# Designing a minibinder against thioredoxin-dependent peroxiredoxin

Target, thioredoxin-dependent peroxiredoxin: MGAKAPDFKLEAALAGKETTFSLQQALQKGPVVLYFFPAAFSAGCTLEAHAFAEATDDFKKEGATVIGVTAGNTDQIEKFSKLECRDKFTVAADPGAKVAAEYKSTMEMKGKTLSDRTSYVIAPDGKILLSYTDKNPESHIQKTLDAVKKYRQANPA

Starting binder: SYSDGLEEIMEKLEEAREILKEELPAEPVDEKIDLMEENIRHMFEDEDTEEVYEQAEDLVYLDFSEFLENNTPDSEEVLERIFN

Computed backbone of the complex, before any changes:
Amino acid sequence: MGAKAPDFKLEAALAGKETTFSLQQALQKGPVVLYFFPAAFSAGCTLEAHAFAEATDDFKKEGATVIGVTAGNTDQIEKFSKLECRDKFTVAADPGAKVAAEYKSTMEMKGKTLSDRTSYVIAPDGKILLSYTDKNPESHIQKTLDAVKKYRQANPA
Amino acid sequence: SYSDGLEEIMEKLEEAREILKEELPAEPVDEKIDLMEENIRHMFEDEDTEEVYEQAEDLVYLDFSEFLENNTPDSEEVLERIFN
């Protein structure tokens, strides 16, 4: 924690439509909640996406952007965005787990490298405020929201 | 055929449901399996290919691995019963 977040730009989906996500552009608007998840359409990832979608207004109230990033089933991210992210936040494809590797957030499964279930909260100056790894998908929302609220208390909008 | 692949996965999930209920309470098992089946059906909606089938098999393994690690100290033994 406290380290500089690696920059990245990835192909992404919002509300089922193609877009591009740039970490640096998002940081100009406020803190970023970056969550890595193993694969689109796993049950755990669906629960996590639903929980982040339900909390989107809470994150927006704090000036934070939520971005989900996955190396698994990347050809499915547009459908996953439409069906499971409820038009609330962007999900990006990280083919080959290249961004996940820069964040040291990979896992191995059946000889394939996927993103681990790890969430980061990144300050606008690029410093990592939280790094949280847990296989339980539901815990990530409150942990990241708490970190964003802590940041905002110290740095009022 | 690729539609046979979807049915094969659904049958595997139903077999796993019964194995899991031997080890765990029925309600969390039913909730997990039902969500997995819903998600797998979504994956096949637009494209029913060998690639989608392989993706779905990998997801089944991932989901059971995470579920069992979160719900039992015997996760490796139960996982082996589902997949062997």

All structures and outcomes here are computed predictions of the binding interface, not measurements.

## Variant 1

Q: In the binder's third helix, Gln55 rests against target Asn73 and hydrogen-bonds to Asp75 and Gln76, while binder Asn70 grazes target Lys135 and Asn136. What does Gln55→Glu + Asn70→Leu do?

A: It outperforms the starting design in silico and becomes the baseline. Glu55 still meets target Asn73 but loses the hydrogen bonds, and Leu70 settles against target Lys135 and Asn136. Target Lys79 trades a salt bridge with binder Asp46 for a backbone hydrogen bond with binder Glu45. Leucine's packing may contribute, though neither substitution is tested alone.

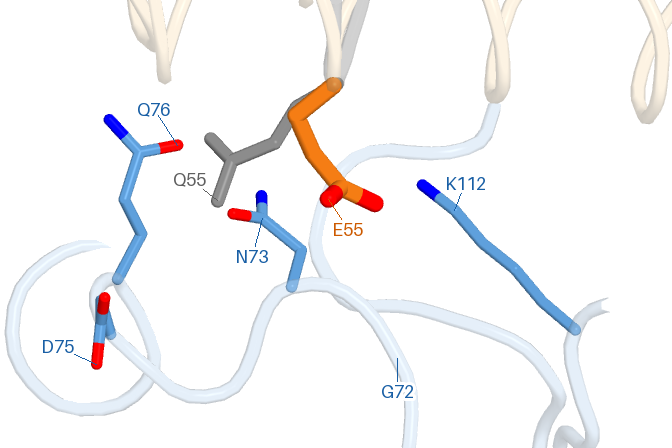
Binder Gln55→Glu, with the old side chain gray, the new one orange, and target Asn73, Asp75 and Gln76 blue. Each close-up shows one of several predicted models, with close polar atoms joined by dashes; only those that persist from model to model count as bonds in the text.

## Variant 2

Q: Binder Asn39 and Met43, in the second helix, lie against target Phe41, and Asn39 hydrogen-bonds to that residue's backbone and to target Thr46. Binder Glu55 touches target Asn73, and binder Asp58 pairs with target Lys110 and Lys112. How does Asn39→Arg + Met43→Gln + Glu55→Leu + Asp58→Leu fare?

A: Computed binding goes down sharply, and the baseline stays. The binder cannot be placed reliably, so its contacts are unknown. Losing a compact hydrogen-bonding side chain along with an acid facing lysines is one possible cause.

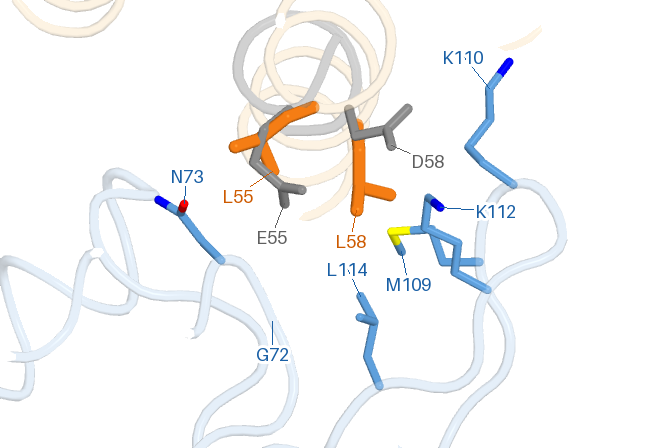
Binder Glu55→Leu + Asp58→Leu near target Asn73, Met109, Lys110 and Lys112.

## Variant 3

Q: Binder Glu55 sits against target Asn73, and binder Glu66, further along the third helix, forms a salt bridge with target Arg117. What follows from Glu55→Tyr + Glu66→Gln?

A: The variant is predicted to bind more weakly and is set aside. Tyr55 keeps the contact with Asn73, while Gln66 offers Arg117 only a neutral hydrogen bond. The lost charge pairing may outweigh gains elsewhere, including a salt bridge from binder Glu47 to target Lys79.

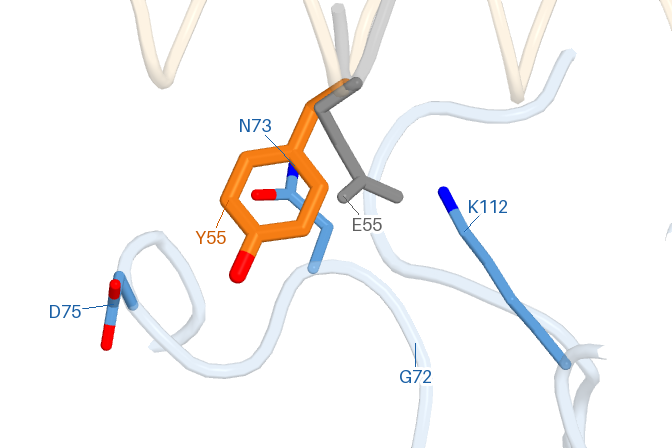
Binder Glu55→Tyr beside target Gly72, Asn73, Asp75 and Lys112.

## Variant 4

Q: Binder His42 lies against target Phe41 and Leu83, with a backbone hydrogen bond to Lys79. From the third helix, binder Leu59 meets target Phe41 and Ser42. What is the effect of His42→Asn + Leu59→Ile?

A: Computed binding goes up, and both substitutions are kept. Asn42 preserves the histidine's contacts, Ile59 additionally reaches target Ala39 and Asn73, and binder Glu47 gains a salt bridge to target Lys79. Isoleucine branches closer to the backbone than leucine and may fit these target loops better, although its contribution is not isolated.

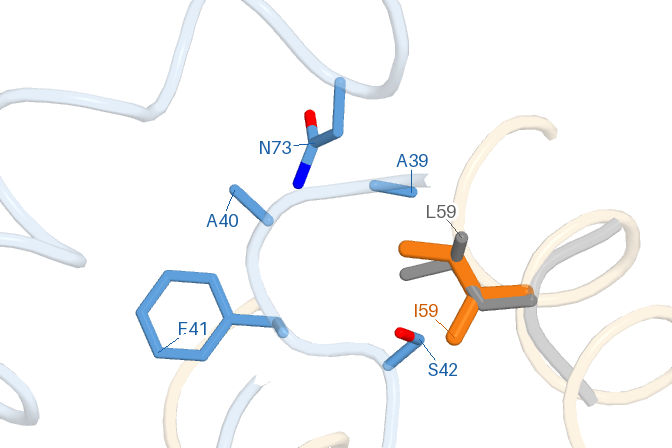
Binder Leu59→Ile among target Ala39, Phe41, Ser42 and Asn73.

## Variant 5

Q: Binder Asn39 hydrogen-bonds to target Phe41 and Thr46, while binder Met43 leans on target Phe41 and Gln76. What happens with Asn39→Trp + Met43→Asn?

A: It comes out far behind in the prediction and is dropped. No dependable bound arrangement emerges. Tryptophan may be too bulky for the asparagine's place, and a short polar residue at 43 would remove methionine's hydrophobic contact.

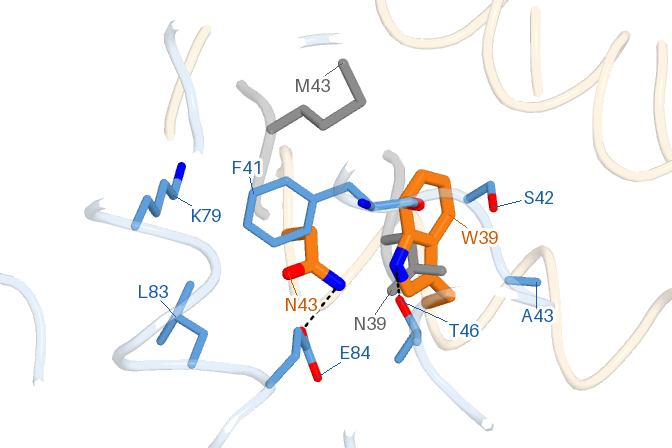
Binder Asn39→Trp + Met43→Asn with target Phe41, Thr46 and Lys79.

## Variant 6

Q: Glu45, in a binder loop, makes a backbone hydrogen bond to target Lys79. Binder Glu69, in the third helix, forms a salt bridge with target Lys135. How does Glu45→Phe + Glu69→Lys compare with the baseline?

A: It underperforms heavily in silico and is not kept. Phe45 rests on target Lys79 and Leu83, but the backbone bonds from binder positions 42 and 45 to Lys79 disappear, and Lys69 finds no lasting partner. Disturbed backbone bonding and a positive charge near Lys135 could both be costly.

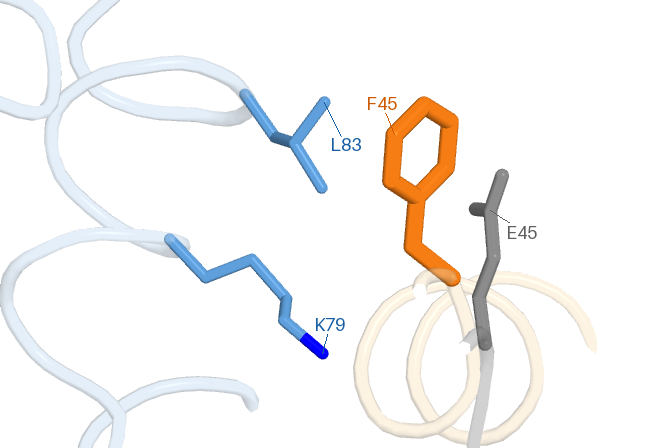
Binder Glu45→Phe next to target Lys79 and Leu83.

## Variant 7

Q: With binder Glu45 again bonded to target Lys79 and binder Glu69 paired with target Lys135, what does Glu45→Ala + Glu69→Ser do?

A: Computed binding is essentially unchanged, so the baseline stands. Ala45 retains the backbone bond, which needs no glutamate side chain, and Ser69 only brushes Lys135. Both acids appear dispensable, suggesting that variant 6 suffers more from what it adds than from what it removes.

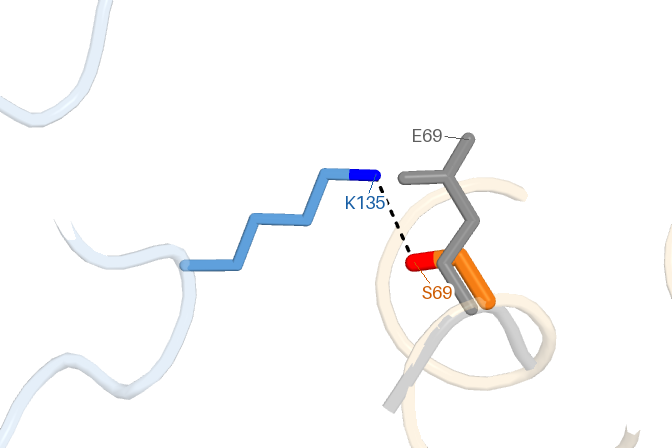
Binder Glu69→Ser with target Lys135.

## Variant 8

Q: Binder Lys32 touches target Ala43, and the binder's loop residue Glu47 bonds to target Gln76 and Lys79. Binder Asp58 contacts target Met109, Lys110 and Lys112, while binder Ile59 meets target Ala39, Phe41, Ser42 and Asn73. What comes of Lys32→Arg + Glu47→Leu + Asp58→Glu + Ile59→Leu?

A: The combination is expected to hurt considerably and is discarded. Arg32 still touches Ala43, but Leu47 cannot make the glutamate's polar bonds. Glu58 holds only Lys112, and Leu59 loses Ala39 and Ser42. Several losses probably add up, even though most of these swaps look conservative.

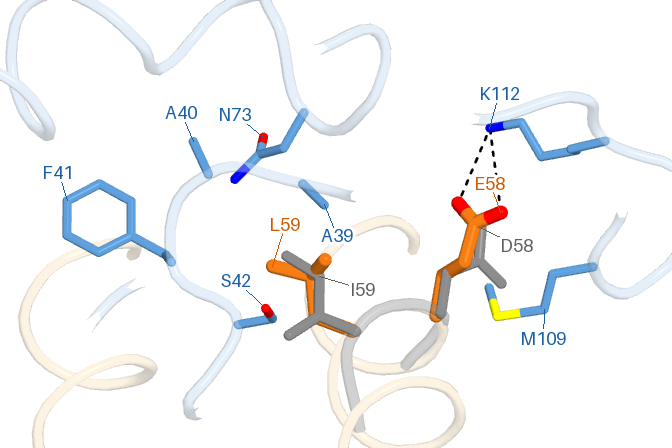
Binder Asp58→Glu + Ile59→Leu near target Phe41, Asn73, Met109 and Lys112.

## Variant 9

Q: Binder Asn39 hydrogen-bonds to target Phe41 and Thr46, binder Glu55 to the backbone of target Asn73, and binder Glu69 pairs with target Lys135. Where does Asn39→Ala + Glu55→Asp + Glu69→Gln land?

A: Far behind in the prediction, leaving the baseline in place. The shorter Ala39 and Asp55 of the binder hardly reach their partners, while Gln69 hydrogen-bonds to Lys135. Since variant 7 tolerates losing the charge at 69, the shortening at 39 or 55 is the likelier cause.

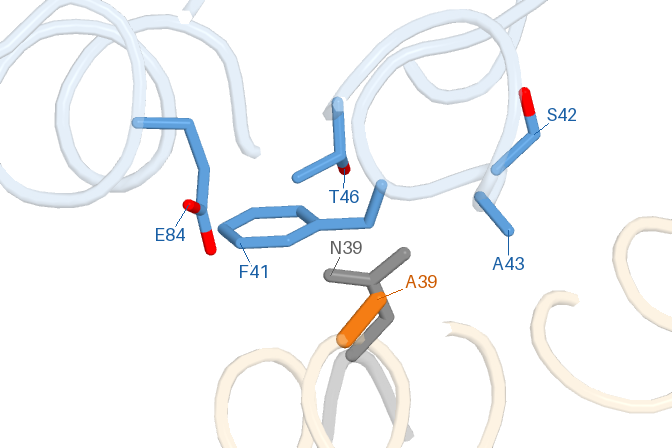
Binder Asn39→Ala beside target Phe41, Ser42 and Thr46.

## Variant 10

Q: Asp4 and Leu13, in the binder's first helix, have no persistent target contact, and Lys32 in its second helix touches target Ala43. What does Asp4→Lys + Leu13→Ile + Lys32→Phe change?

A: This variant is predicted to bind more tightly and becomes the baseline. Phe32 touches the same alanine, while Lys4 and Ile13 stay off the interface. A hydrophobic ring may suit alanine's methyl group, but the contacts do not clearly explain the gain.

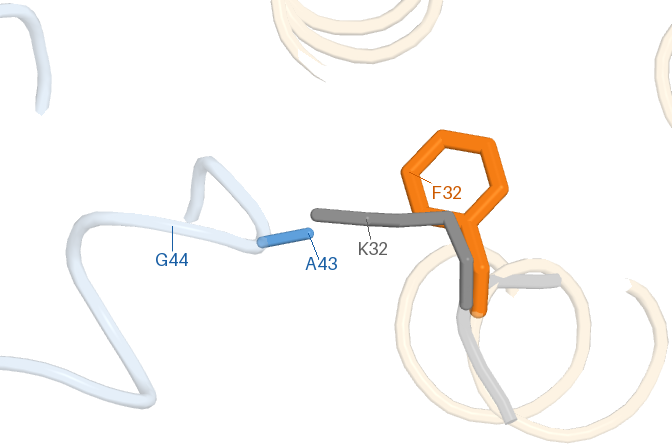
Binder Lys32→Phe with target Ala43 and Gly44.

## Variant 11

Q: In this baseline, binder Ile59 rests on target Ser42 and binder Glu66 pairs with target Arg117. What about Ile59→Val + Glu66→Ser?

A: Computed binding goes down, and the pair is rejected. Val59 still meets Ser42, whereas the short, neutral Ser66 loses touch with the target. The missing salt bridge is the likeliest reason, as in variant 3.

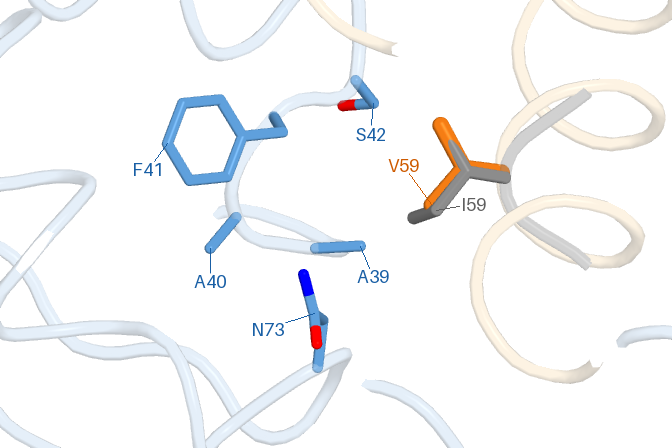
Binder Ile59→Val among target Ala39, Phe41, Ser42 and Asn73.

## Variant 12

Q: Binder Glu7, Ile40 and Phe83, in the first, second and fourth helices, make no stable target contact, while binder Glu69 pairs with target Lys135. How does Glu7→Arg + Ile40→Ala + Glu69→Ser + Phe83→Tyr perform?

A: It comes out ahead in the prediction, and all four substitutions enter the baseline. Ser69 hydrogen-bonds to Lys135, and binder Asn39 gains a bond to the backbone of target Ser42. A smaller neighbour at 40 might let Asn39 settle better, but the credit cannot be assigned. Ser69 also appears in variant 7 without an overall gain.

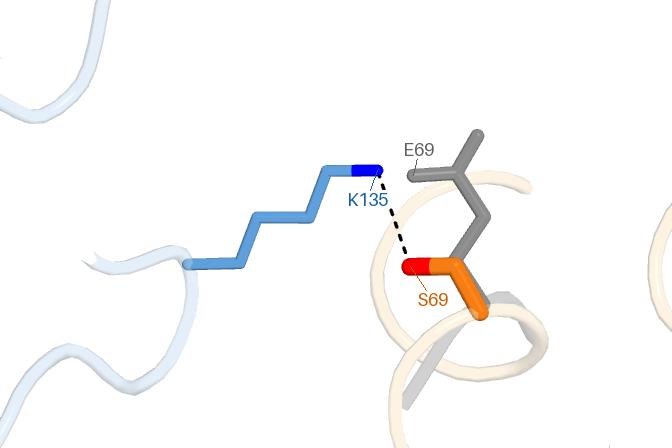
Binder Glu69→Ser beside target Lys135.

## Variant 13

Q: Along the binder's third helix, Glu51 has no regular partner, Asp58 meets target Met109 and Lys112, Ile59 meets target Ala39, Ser42 and Asn73, and Glu66 pairs with target Arg117. What results from Glu51→Trp + Asp58→Tyr + Ile59→Asn + Glu66→Asn?

A: The variant underperforms in silico and is left behind. Trp51 skims target Asp75, Tyr58 keeps packing without a salt bridge, and Asn66 loses Arg117. Asn59 hydrogen-bonds to the backbone of target Ala40 and Phe41, which apparently does not make up for the lost charge pairs and isoleucine packing.

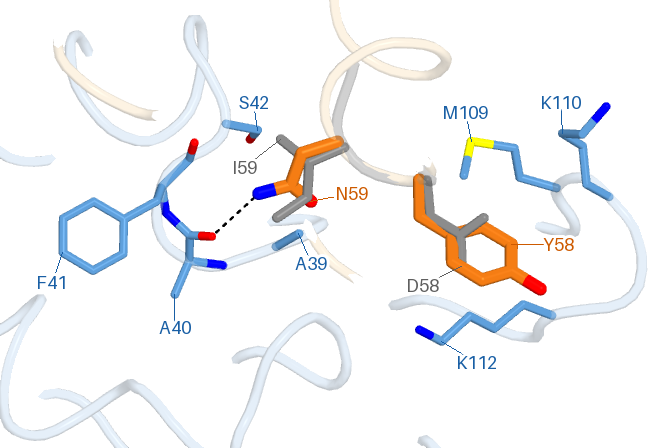
Binder Asp58→Tyr + Ile59→Asn near target Ala40, Phe41, Met109 and Lys112.

## Variant 14

Q: Binder Glu55 now hydrogen-bonds to the backbone of target Asn73, and binder Glu66 still pairs with target Arg117. What does Glu55→Tyr + Glu66→Gln do on this baseline?

A: It is again predicted to bind more weakly and is not adopted. Tyr55 exchanges the backbone bond for one to target Asp75, and Gln66 reduces the salt bridge to a hydrogen bond. This fits a preference for negative charge at 66, although tyrosine may share the blame.

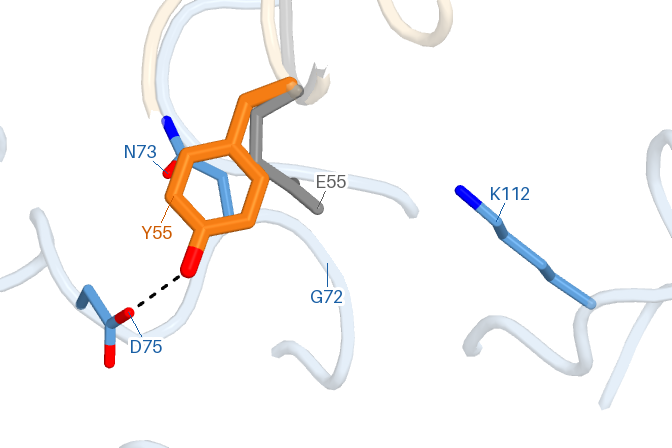
Binder Glu55→Tyr with target Asn73, Asp75 and Lys112.

## Variant 15

Q: Binder Glu55 bonds to target Asn73, binder Asp58 meets target Met109 and Lys112, and binder Leu62 covers target Pro38 and Met109. What is predicted for Glu55→Trp + Asp58→Met + Leu62→Ile?

A: It comes out about level, so the baseline remains. Trp55 spreads over target Gly72, Asn73, Lys112 and Leu114, and Met58 lies along target Met109, Lys110 and Lys112. Ile62 keeps only Met109. Broader packing may compensate for the lost hydrogen bond and salt bridge.

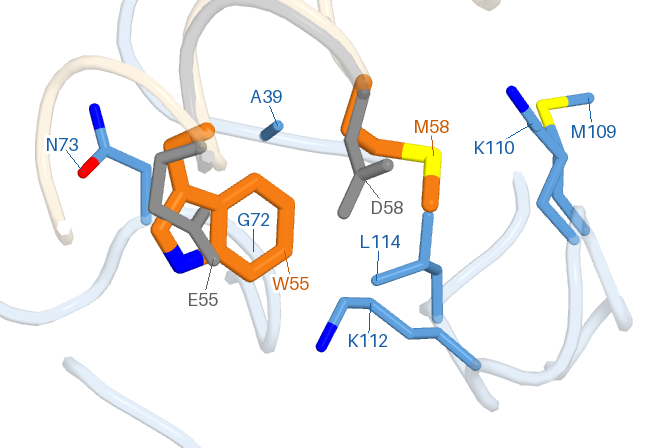
Binder Glu55→Trp + Asp58→Met among target Gly72, Asn73, Met109, Lys112 and Leu114.

## Variant 16

Q: Tyr2, in the binder's opening loop, has no sustained target contact, and binder Glu55 bonds to the backbone of target Asn73. How does Tyr2→Glu + Glu55→Gln fare?

A: Computed binding holds about steady, and neither substitution is carried forward. Glu2 finds no partner, and Gln55 touches Asn73 without the hydrogen bond. That bond therefore seems to matter little, and the tolerated return to glutamine hints that Leu70 matters more in variant 1.

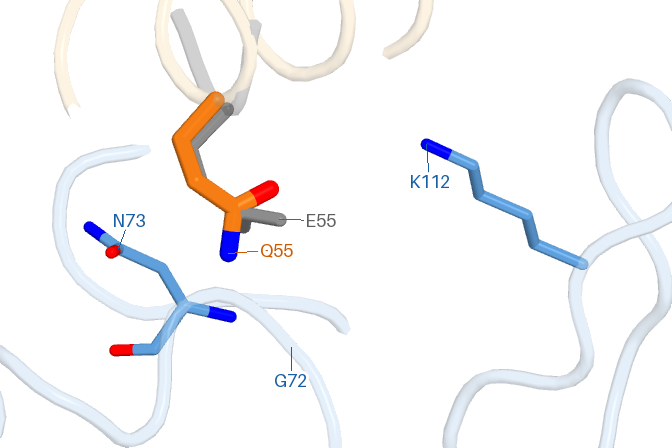
Binder Glu55→Gln beside target Gly72, Asn73 and Lys112.

## Variant 17

Q: Binder Met43 lies on target Phe41 and makes backbone hydrogen bonds to target Gln76 and Lys79, which binder Glu47 also engages. Binder Ser69 hydrogen-bonds to target Lys135. What happens with Met43→Ala + Glu47→Asn + Ser69→Gly?

A: The variant is predicted to bind far more weakly, and the baseline is retained. Binder Ala43 still touches Phe41 but loses its backbone bonds, Asn47 and Gly69 disengage, and binder Glu45 lets go of Lys79. The unravelling of the polar network around Gln76 and Lys79 probably accounts for much of the drop.

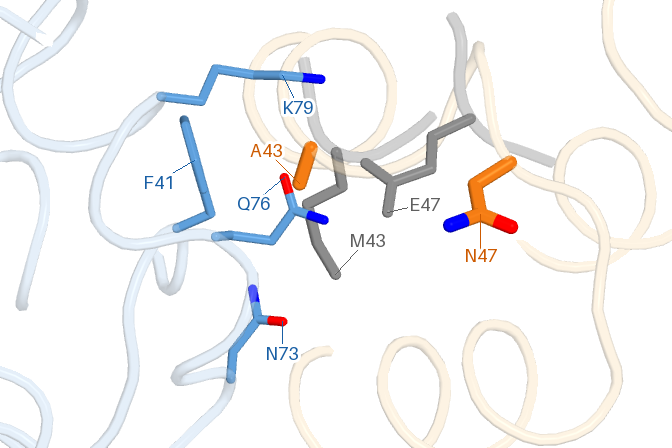
Binder Met43→Ala + Glu47→Asn near target Phe41, Gln76 and Lys79.

## The final design and what the target wants

Variant 12 is the best overall, carrying the substitutions of variants 1, 4 and 10 along with its own. It far outperforms the starting design in silico, and its interface is predicted with confidence.

Final binder: SYSKGLREIMEKIEEAREILKEELPAEPVDEFIDLMEENARNMFEDEDTEEVYEEAEDIVYLDFSEFLSLNTPDSEEVLERIYN

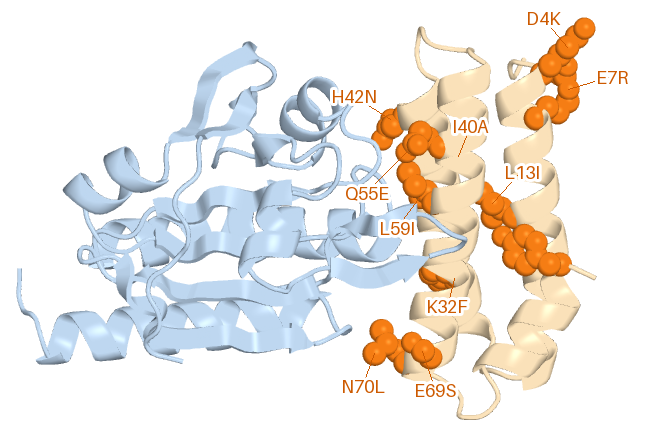
The final complex, with the target pale blue, the binder pale orange and side chains that differ from the start as orange spheres.

The predictions favor a binder that surrounds target Phe41 and its neighbours with compact hydrogen-bonding groups and hydrophobic packing. On the binder, that means asparagine at 39, methionine at 43 and isoleucine at 59, with asparagine fitting well at 42. They also favor glutamate at binder positions 47 and 66, facing target Lys79 and Arg117. These preferences are inferred from substitutions made in groups.

Around that core, the favored design places binder Phe32 on target Ala43, binder Leu62 on target Pro38 and Met109, and binder Leu70 against target Lys135 and Asn136. Binder Leu35, Tyr61 and Asp63 also make contacts but are never varied. Other binder positions appear more permissive: 45 accepts alanine, 69 serine or glutamate, and 55 glutamate or glutamine, while tryptophan at 55 with methionine at 58 and isoleucine at 62 roughly breaks even.

The predictions disfavor combinations that replace binder Asn39 with something much larger or smaller, make position 43 polar or tiny, remove the acid at 47 or 66, or put a bulky ring at 45 together with a positive charge facing target Lys135.